# Side-chain replacements in a minibinder against a DUF6647 protein

The target is a DUF6647 domain-containing protein from Pseudomonadota.

Target sequence: MQDLLTVMAIWLSVNFGLPAIDEKPRIEFVSAARMAEVRRERLAAERSHGVVEIGQGTSPDTGHEFHAIYDDVSRTIYLPSDWTPASSAHVSMLLHEMVHHLQNAGALKYECSEARERPAYQAQARWLELFGKKLEEEFKIDPMTILVRTSCMY

Starting binder sequence: MNRIEKKILKQFRKLLVGTEALWNLIVRTVKKVIKEAENSEEELTDDEIIQKIFRELTKSALAQ

Here is the predicted structure of the unmutated complex.
């Protein structure tokens, strides 16, 4: 895990200019029930101090939704308990949340939470291309959904 | 050491790589991919070589 996070951090710095930070996030593997609880707790807290970044997608193997969450206060990436390094989709979810860690640890400023999501989806898509995969196909996400998730709506 | 090798290793130094084992893996992988590219009939761009290096590093890190 730690070597993978280092490789991702270097790749993100080289290809996307994200901050070169050696602090690694904490990694916690959680049940679907615990993930839903973490999501609710972080959304409730969002208005008070931080932005919670939520990675979402559908597993191409099972059709079930997969969620990952970065908590900027604790600097923790929460992964589903069935996360596996054998799945390019699962690894790309970790990459997505690693973007949020670097954004948070590097104190980068964004107009809105959706603007923070744009670099994460862009990096995730390019990461999947390294392995011959497409983001929209892997997660069954249409372009309008990505547009909504990455656009400040005011 | 060729130009691409120097560029890539400079970026890895900026990230303060935490272990000697990972550093040795990085150096070994960079040298391997560059040698393969030099022996290849295909002309690879610098970016293609860099992305190939990251594919190999990722495979090695996932094997752990």
């Amino acid at each position: 895990m730690q070597d993978l996070l280092t490789v991702m951090a270097i790749w993100l710095s080289v290809n996307f200019g994200l901050p070169a930070i050696d602090e690694k996030p904490r990694i916690e593997f959680v049940s679907a029930a615990r993930m839903a609880e973490v999501r609710r707790e972080r959304l409730a807290a969002e208005r008070s101090h931080g932005v919670v970044e939520i990675g979402q997608g559908t597993s191409p193997d099972t059709g079930h939704e997969f969620h990952a969450i970065y908590d900027d206060v604790s600097r923790t990436i929460y992964l589903p308990s069935d996360w596996t390094p054998a799945s390019s989709a699962h690894v790309s979810m970790l990459l997505h949340e690693m973007v949020h860690h670097l954004q948070n640890a590097g104190a980068l400023k964004y107009e809105c939470s959706e603007a923070r999501e744009r670099p994460a989806y862009q990096a995730q898509a390019r990461w999947l291309e390294l392995f011959g995969k497409k983001l929209e196909e892997e997660f069954k996400i249409d372009p309008m959904t990505i547009l909504v998730r990455t656009s400040c709506m005011y | 050491m060729n130009r691409i090798e120097k560029k890539i290793l400079k970026q890895f130094r900026k990230l303060l790589v935490g272990t000697e084992a990972l550093w040795n893996l990085i150096v070994r992988t960079v040298k391997k991919v560059i040698k393969e590219a030099e022996n290849s009939e295909e002309e690879l761009t610098d970016d293609e070589i860099i992305q190939k290096i990251f594919r190999e590093l990722t495979k090695s890190a996932l094997a752990q």

All structures and outcomes described here are computed, and none has been confirmed by experiment.

## Binder helix 3 and the target helices

The first variant replaces F with A at binder position 54 and scores far below the starting design, which remains the current lead. F54 rests against target I10 and W11, whereas the alanine variant cannot be placed reliably on the target. A methyl group probably supplies too little nonpolar surface to stand in for the ring.

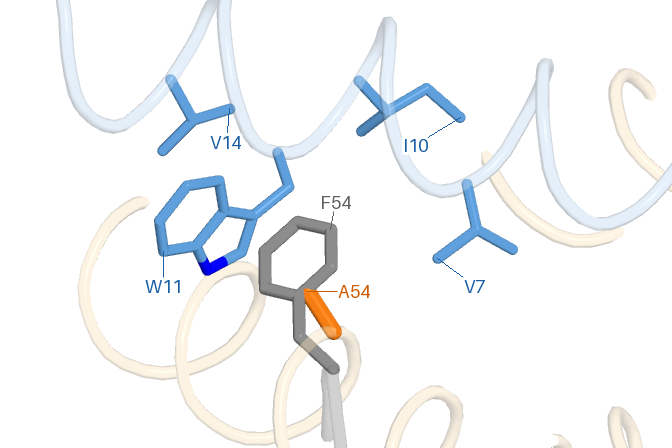
F to A at position 54, with the old side chain gray, the new one orange, and target V7, I10, W11 and V14 blue. Only one of the repeated predictions is pictured each time, with dashes for its possible hydrogen bonds; the discussion ignores those that don't recur across predictions.

Changing Q to I at position 51 is predicted to impair binding. Q51 hydrogen-bonds to target W11 and N15 and lies against L130. An isoleucine side chain cannot form such bonds, a plausible cause, although the variant's position on the target is uncertain.

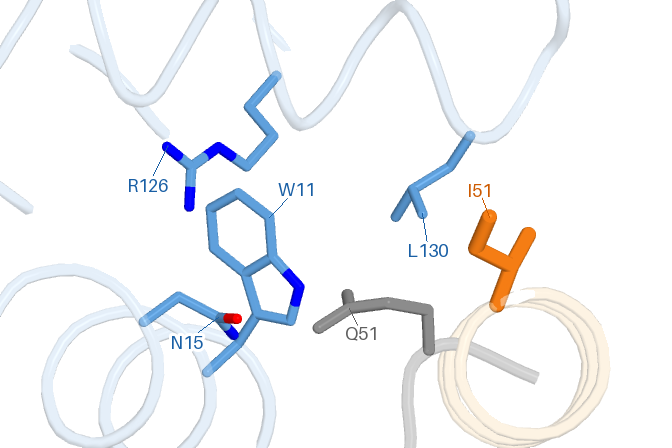
Q to I at position 51, with target W11, N15, R126 and L130.

With L to Y at position 57, the modelled interface deteriorates. L57 makes an aliphatic contact with target V7, which may suit a larger, more polar ring poorly. No dependable arrangement emerges for tyrosine.

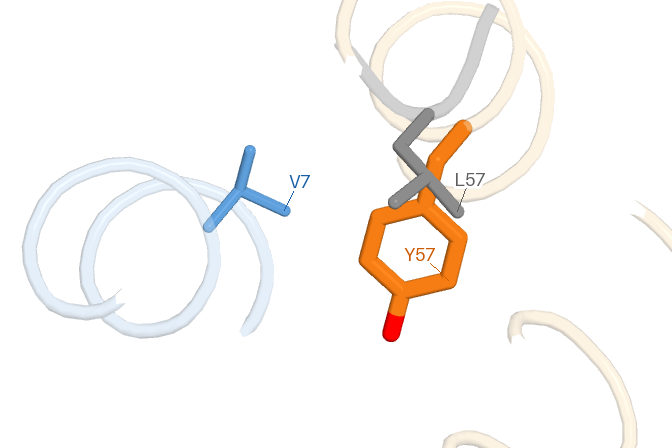
L to Y at position 57, beside target V7.

The replacement of L by M at position 62 is disfavored by the calculation. L62 meets target L4 and the loop residue P85. Methionine's contacts are unresolved, but the result suggests that shape matters here as well as hydrophobicity.

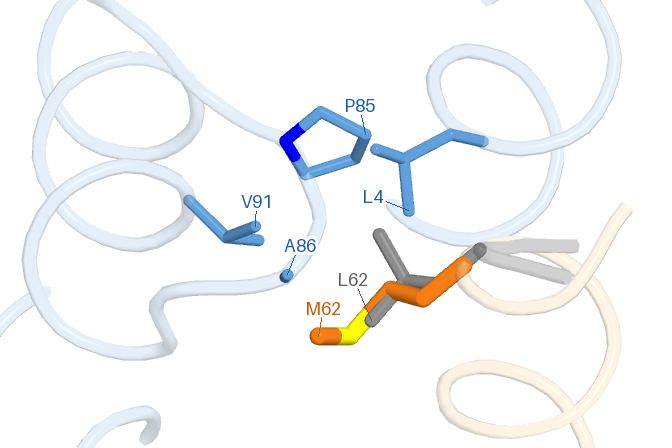
L to M at position 62, with target L4, P85, A86 and V91.

Q to H at position 51 scores below the current lead. Histidine can form hydrogen bonds, but its ring may be unable to reach target W11 and N15 as glutamine does. The model is too uncertain to show this.

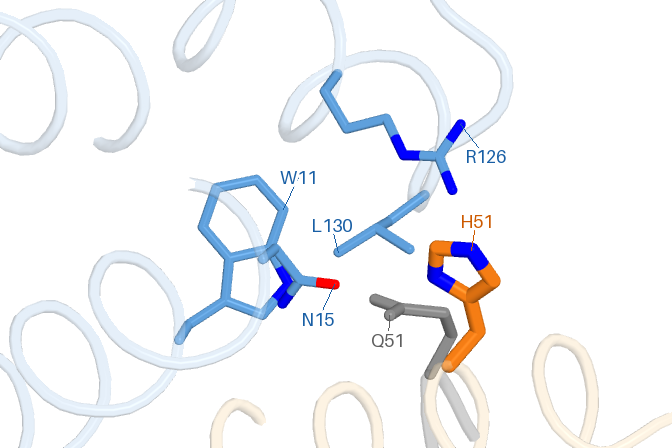
Q to H at position 51, near target W11, N15, R126 and L130.

Q to L at the same position is expected to reduce affinity. Leucine could in principle cover target L130, but it lacks the amide that engages W11 and N15, and the binder finds no well-defined placement.

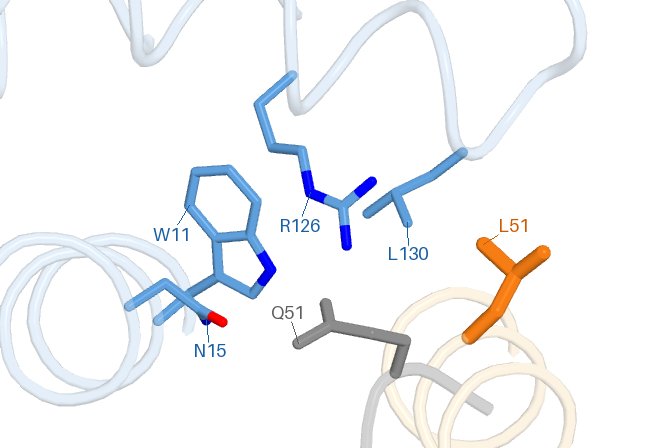
Q to L at position 51, with target W11, N15, R126 and L130.

The calculation disfavors T to M at position 58. T58 sits against the aromatic target residues W127 and F131. The longer methionine may crowd them, though no trustworthy complex is available to check.

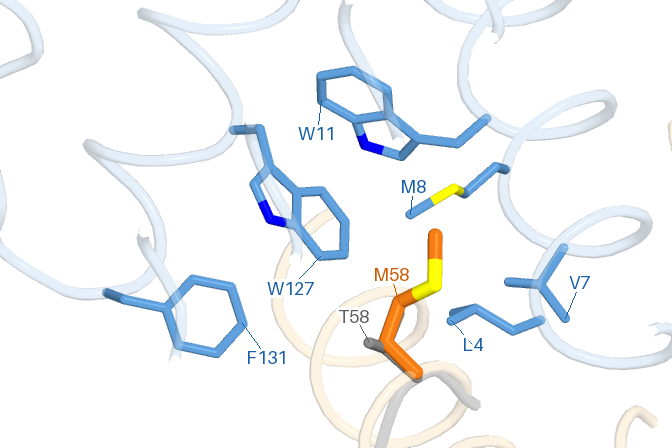
T to M at position 58, among target L4, V7, M8, W11, W127 and F131.

Q to V at position 51 is predicted to impair binding. Valine is short and nonpolar, so it presumably leaves target W11 and N15 without their partner. Its own contacts cannot be assigned.

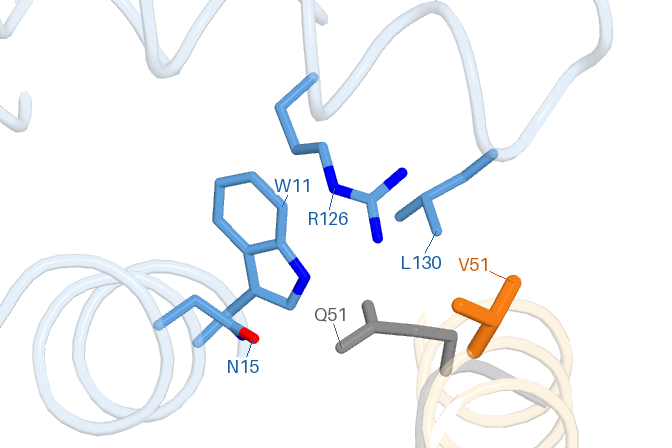
Q to V at position 51, beside target W11, N15, R126 and L130.

For F to I at position 54, the modelled interface deteriorates, and the binding geometry is again doubtful. The loss is milder than with alanine, consistent with isoleucine retaining some of the bulk that phenylalanine presents to target I10 and W11.

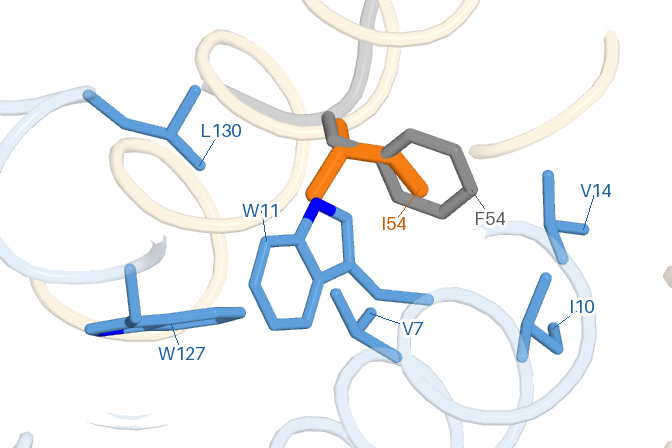
F to I at position 54, with target V7, I10, W11, V14, W127 and L130.

The variant carrying Q to N at position 51 scores below the current lead and has no reliable orientation. Asparagine keeps the amide but is one methylene shorter. Together with the other replacements here, this suggests that bonding to target W11 and N15 requires both the chemistry and the reach of glutamine.

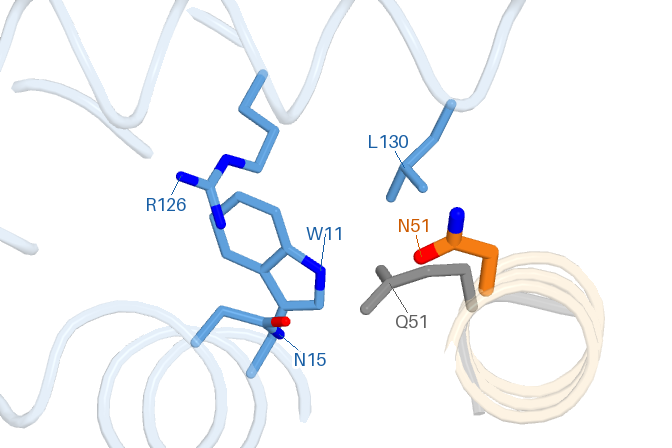
Q to N at position 51, near target W11, N15, R126 and L130.

T to L at position 58 is expected to reduce affinity. How leucine would meet target W127 and F131 remains unclear. Like methionine, it is larger than threonine and lacks a hydroxyl, and either difference could be responsible.

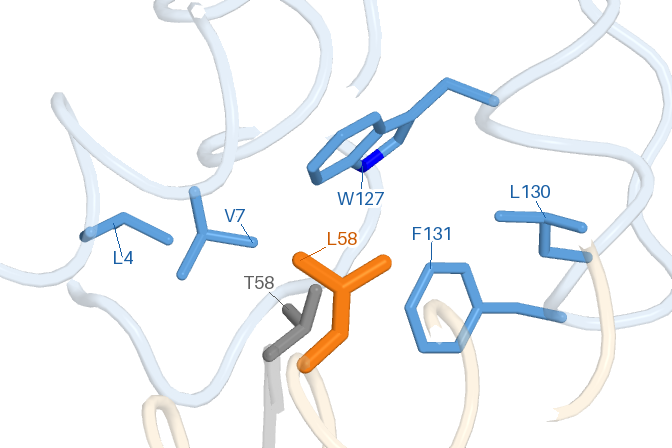
T to L at position 58, with target L4, V7, W127, L130 and F131.

R to A at position 55 is disfavored by the calculation. R55 leans on target L130, probably through the aliphatic part of its side chain. Alanine removes most of that surface, and the resulting complex is poorly defined.

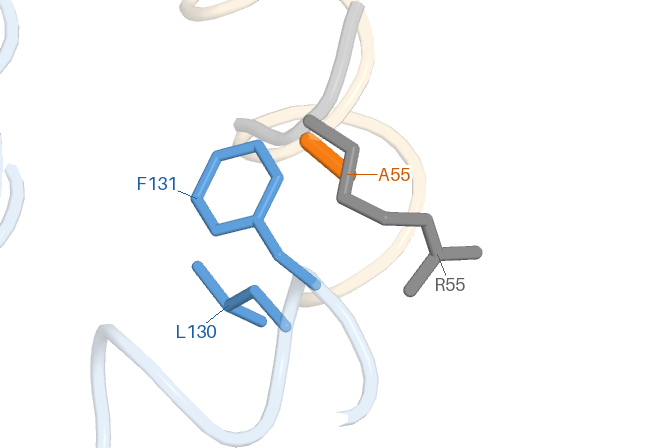
R to A at position 55, beside target L130 and F131.

## Binder helix 1, its adjoining loop and the contact with target V7

L to K at position 15 is predicted to improve binding, and this variant becomes the current lead. In helix 1, L15 contacts target A9, I10 and A20, whereas K15 only grazes D22. Opposite charges might attract, but no salt bridge appears, and the contacts do not readily explain the gain.

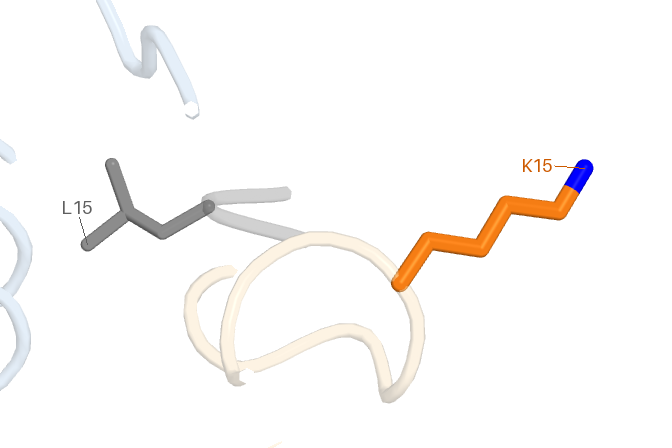
L to K at position 15, with the earlier binder superimposed on the new pose.

L to K at position 57 scores far below the current lead, so leucine stays. The replacement puts a charge where L57 meets the nonpolar target V7, and the binder no longer settles convincingly. As with tyrosine, a longer and more polar side chain seems ill suited to this contact.

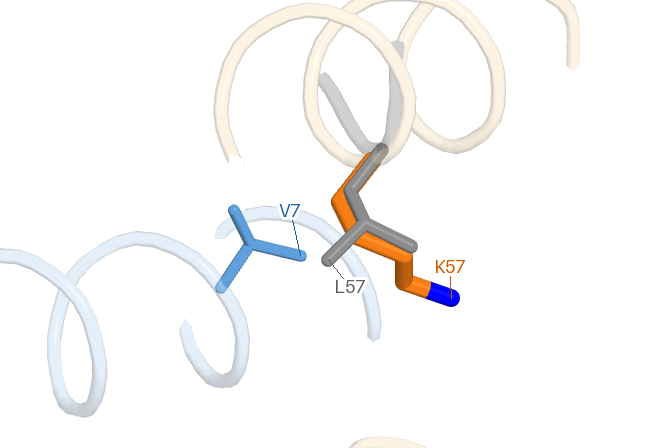
L to K at position 57, beside target V7.

With E to S at position 20, the modelled interface improves greatly, and S20 joins K15 in the current lead. Neither residue at this loop position touches the target consistently. Elsewhere, binder L62 gains a contact with target V91, while binder D47 loses its salt bridge to target R126. The effect appears indirect, perhaps arising from altered loop geometry or the removal of a negative charge.

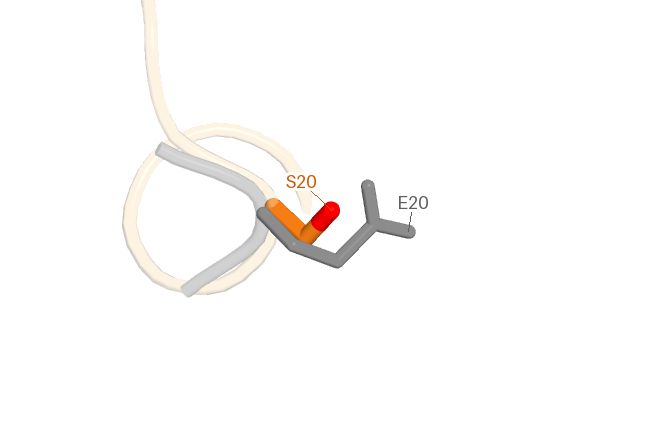
E to S at position 20 of the binder.

## Side chains around target I10

F to W at position 54 is expected to reduce affinity sharply and is not carried forward. W54 keeps the contacts with target I10 and W11 and adds V7. However, binder L57 loses V7, and binder Q51 loses its hydrogen bonds to W11 and N15. The larger indole apparently gains its contact at the expense of its neighbors. With alanine and isoleucine also disfavored, the site seems closely matched to phenylalanine.

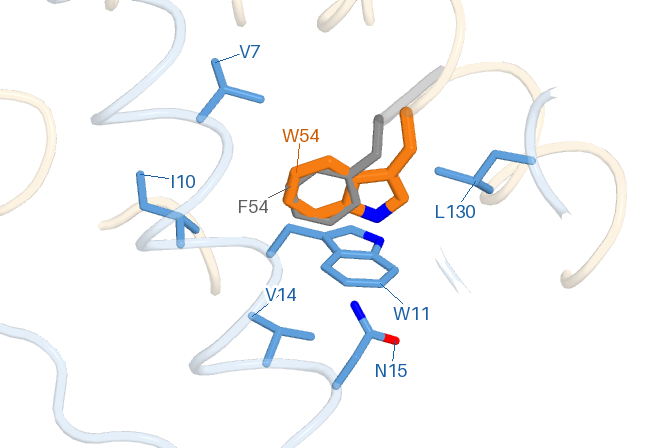
F to W at position 54, with target V7, I10, W11, V14, N15 and L130.

K to V at position 15 scores far above the current lead and takes its place. K15 has no persistent target contact in the S20 background, whereas V15 nestles against target I10, A20 and D22. Its neighbors also engage, with binder F12 gaining target T6 and V7 and binder K14 reaching target A20. Hydrophobicity alone is an insufficient explanation, because lysine scores above leucine here. Leucine may fit awkwardly, flexible lysine may move aside, and compact valine may let helix 1 approach more closely. Valine and leucine are not, however, compared in the same background.

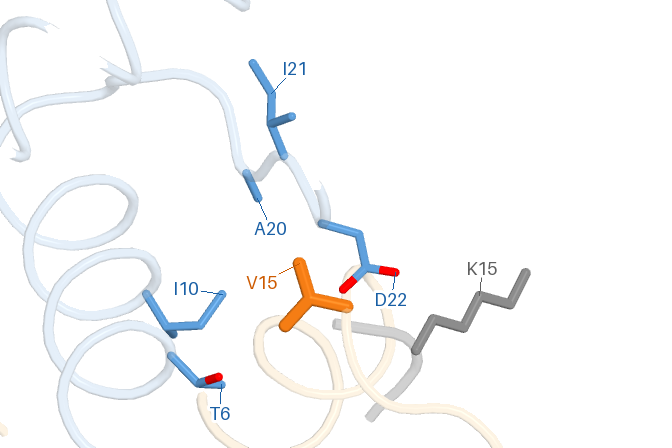
K to V at position 15, with target T6, I10, A20, I21 and D22.

## The interface as a whole

The best design combines L to V at position 15 with E to S at position 20. It scores far above the starting design, and its interface is predicted with confidence.

Final binder sequence: MNRIEKKILKQFRKVLVGTSALWNLIVRTVKKVIKEAENSEEELTDDEIIQKIFRELTKSALAQ

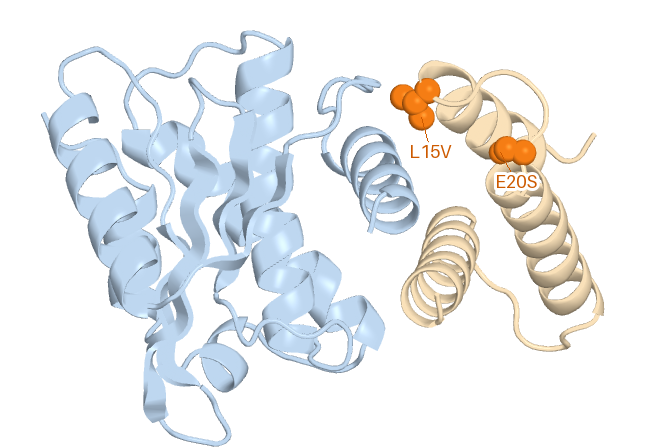
The final complex, with the target pale blue, the binder pale orange, and the replaced side chains V15 and S20 as orange spheres.

The predictions favor a largely nonpolar interface built around binder helix 3. They prefer phenylalanine at 54 against target I10 and W11, and glutamine at 51 for hydrogen bonds to target W11 and N15. Leucine suits position 57 against target V7 and position 62 against target L4, P85 and V91, while the small threonine suits 58 beside target W127 and F131. Arginine is preferred to alanine at 55, and contacts target F131 in the final model. That model also shows the salt bridge from binder D47 to target R126, although no replacement tests it directly.

Outside helix 3, the calculation favors compact valine at 15, with binder F12 packing alongside it, and serine over glutamate at loop position 20. The changes it argues against are shrinking or enlarging F54, removing or shortening the reach of the Q51 amide, adding bulk at 58, placing tyrosine or lysine at 57, and exchanging L62 for methionine.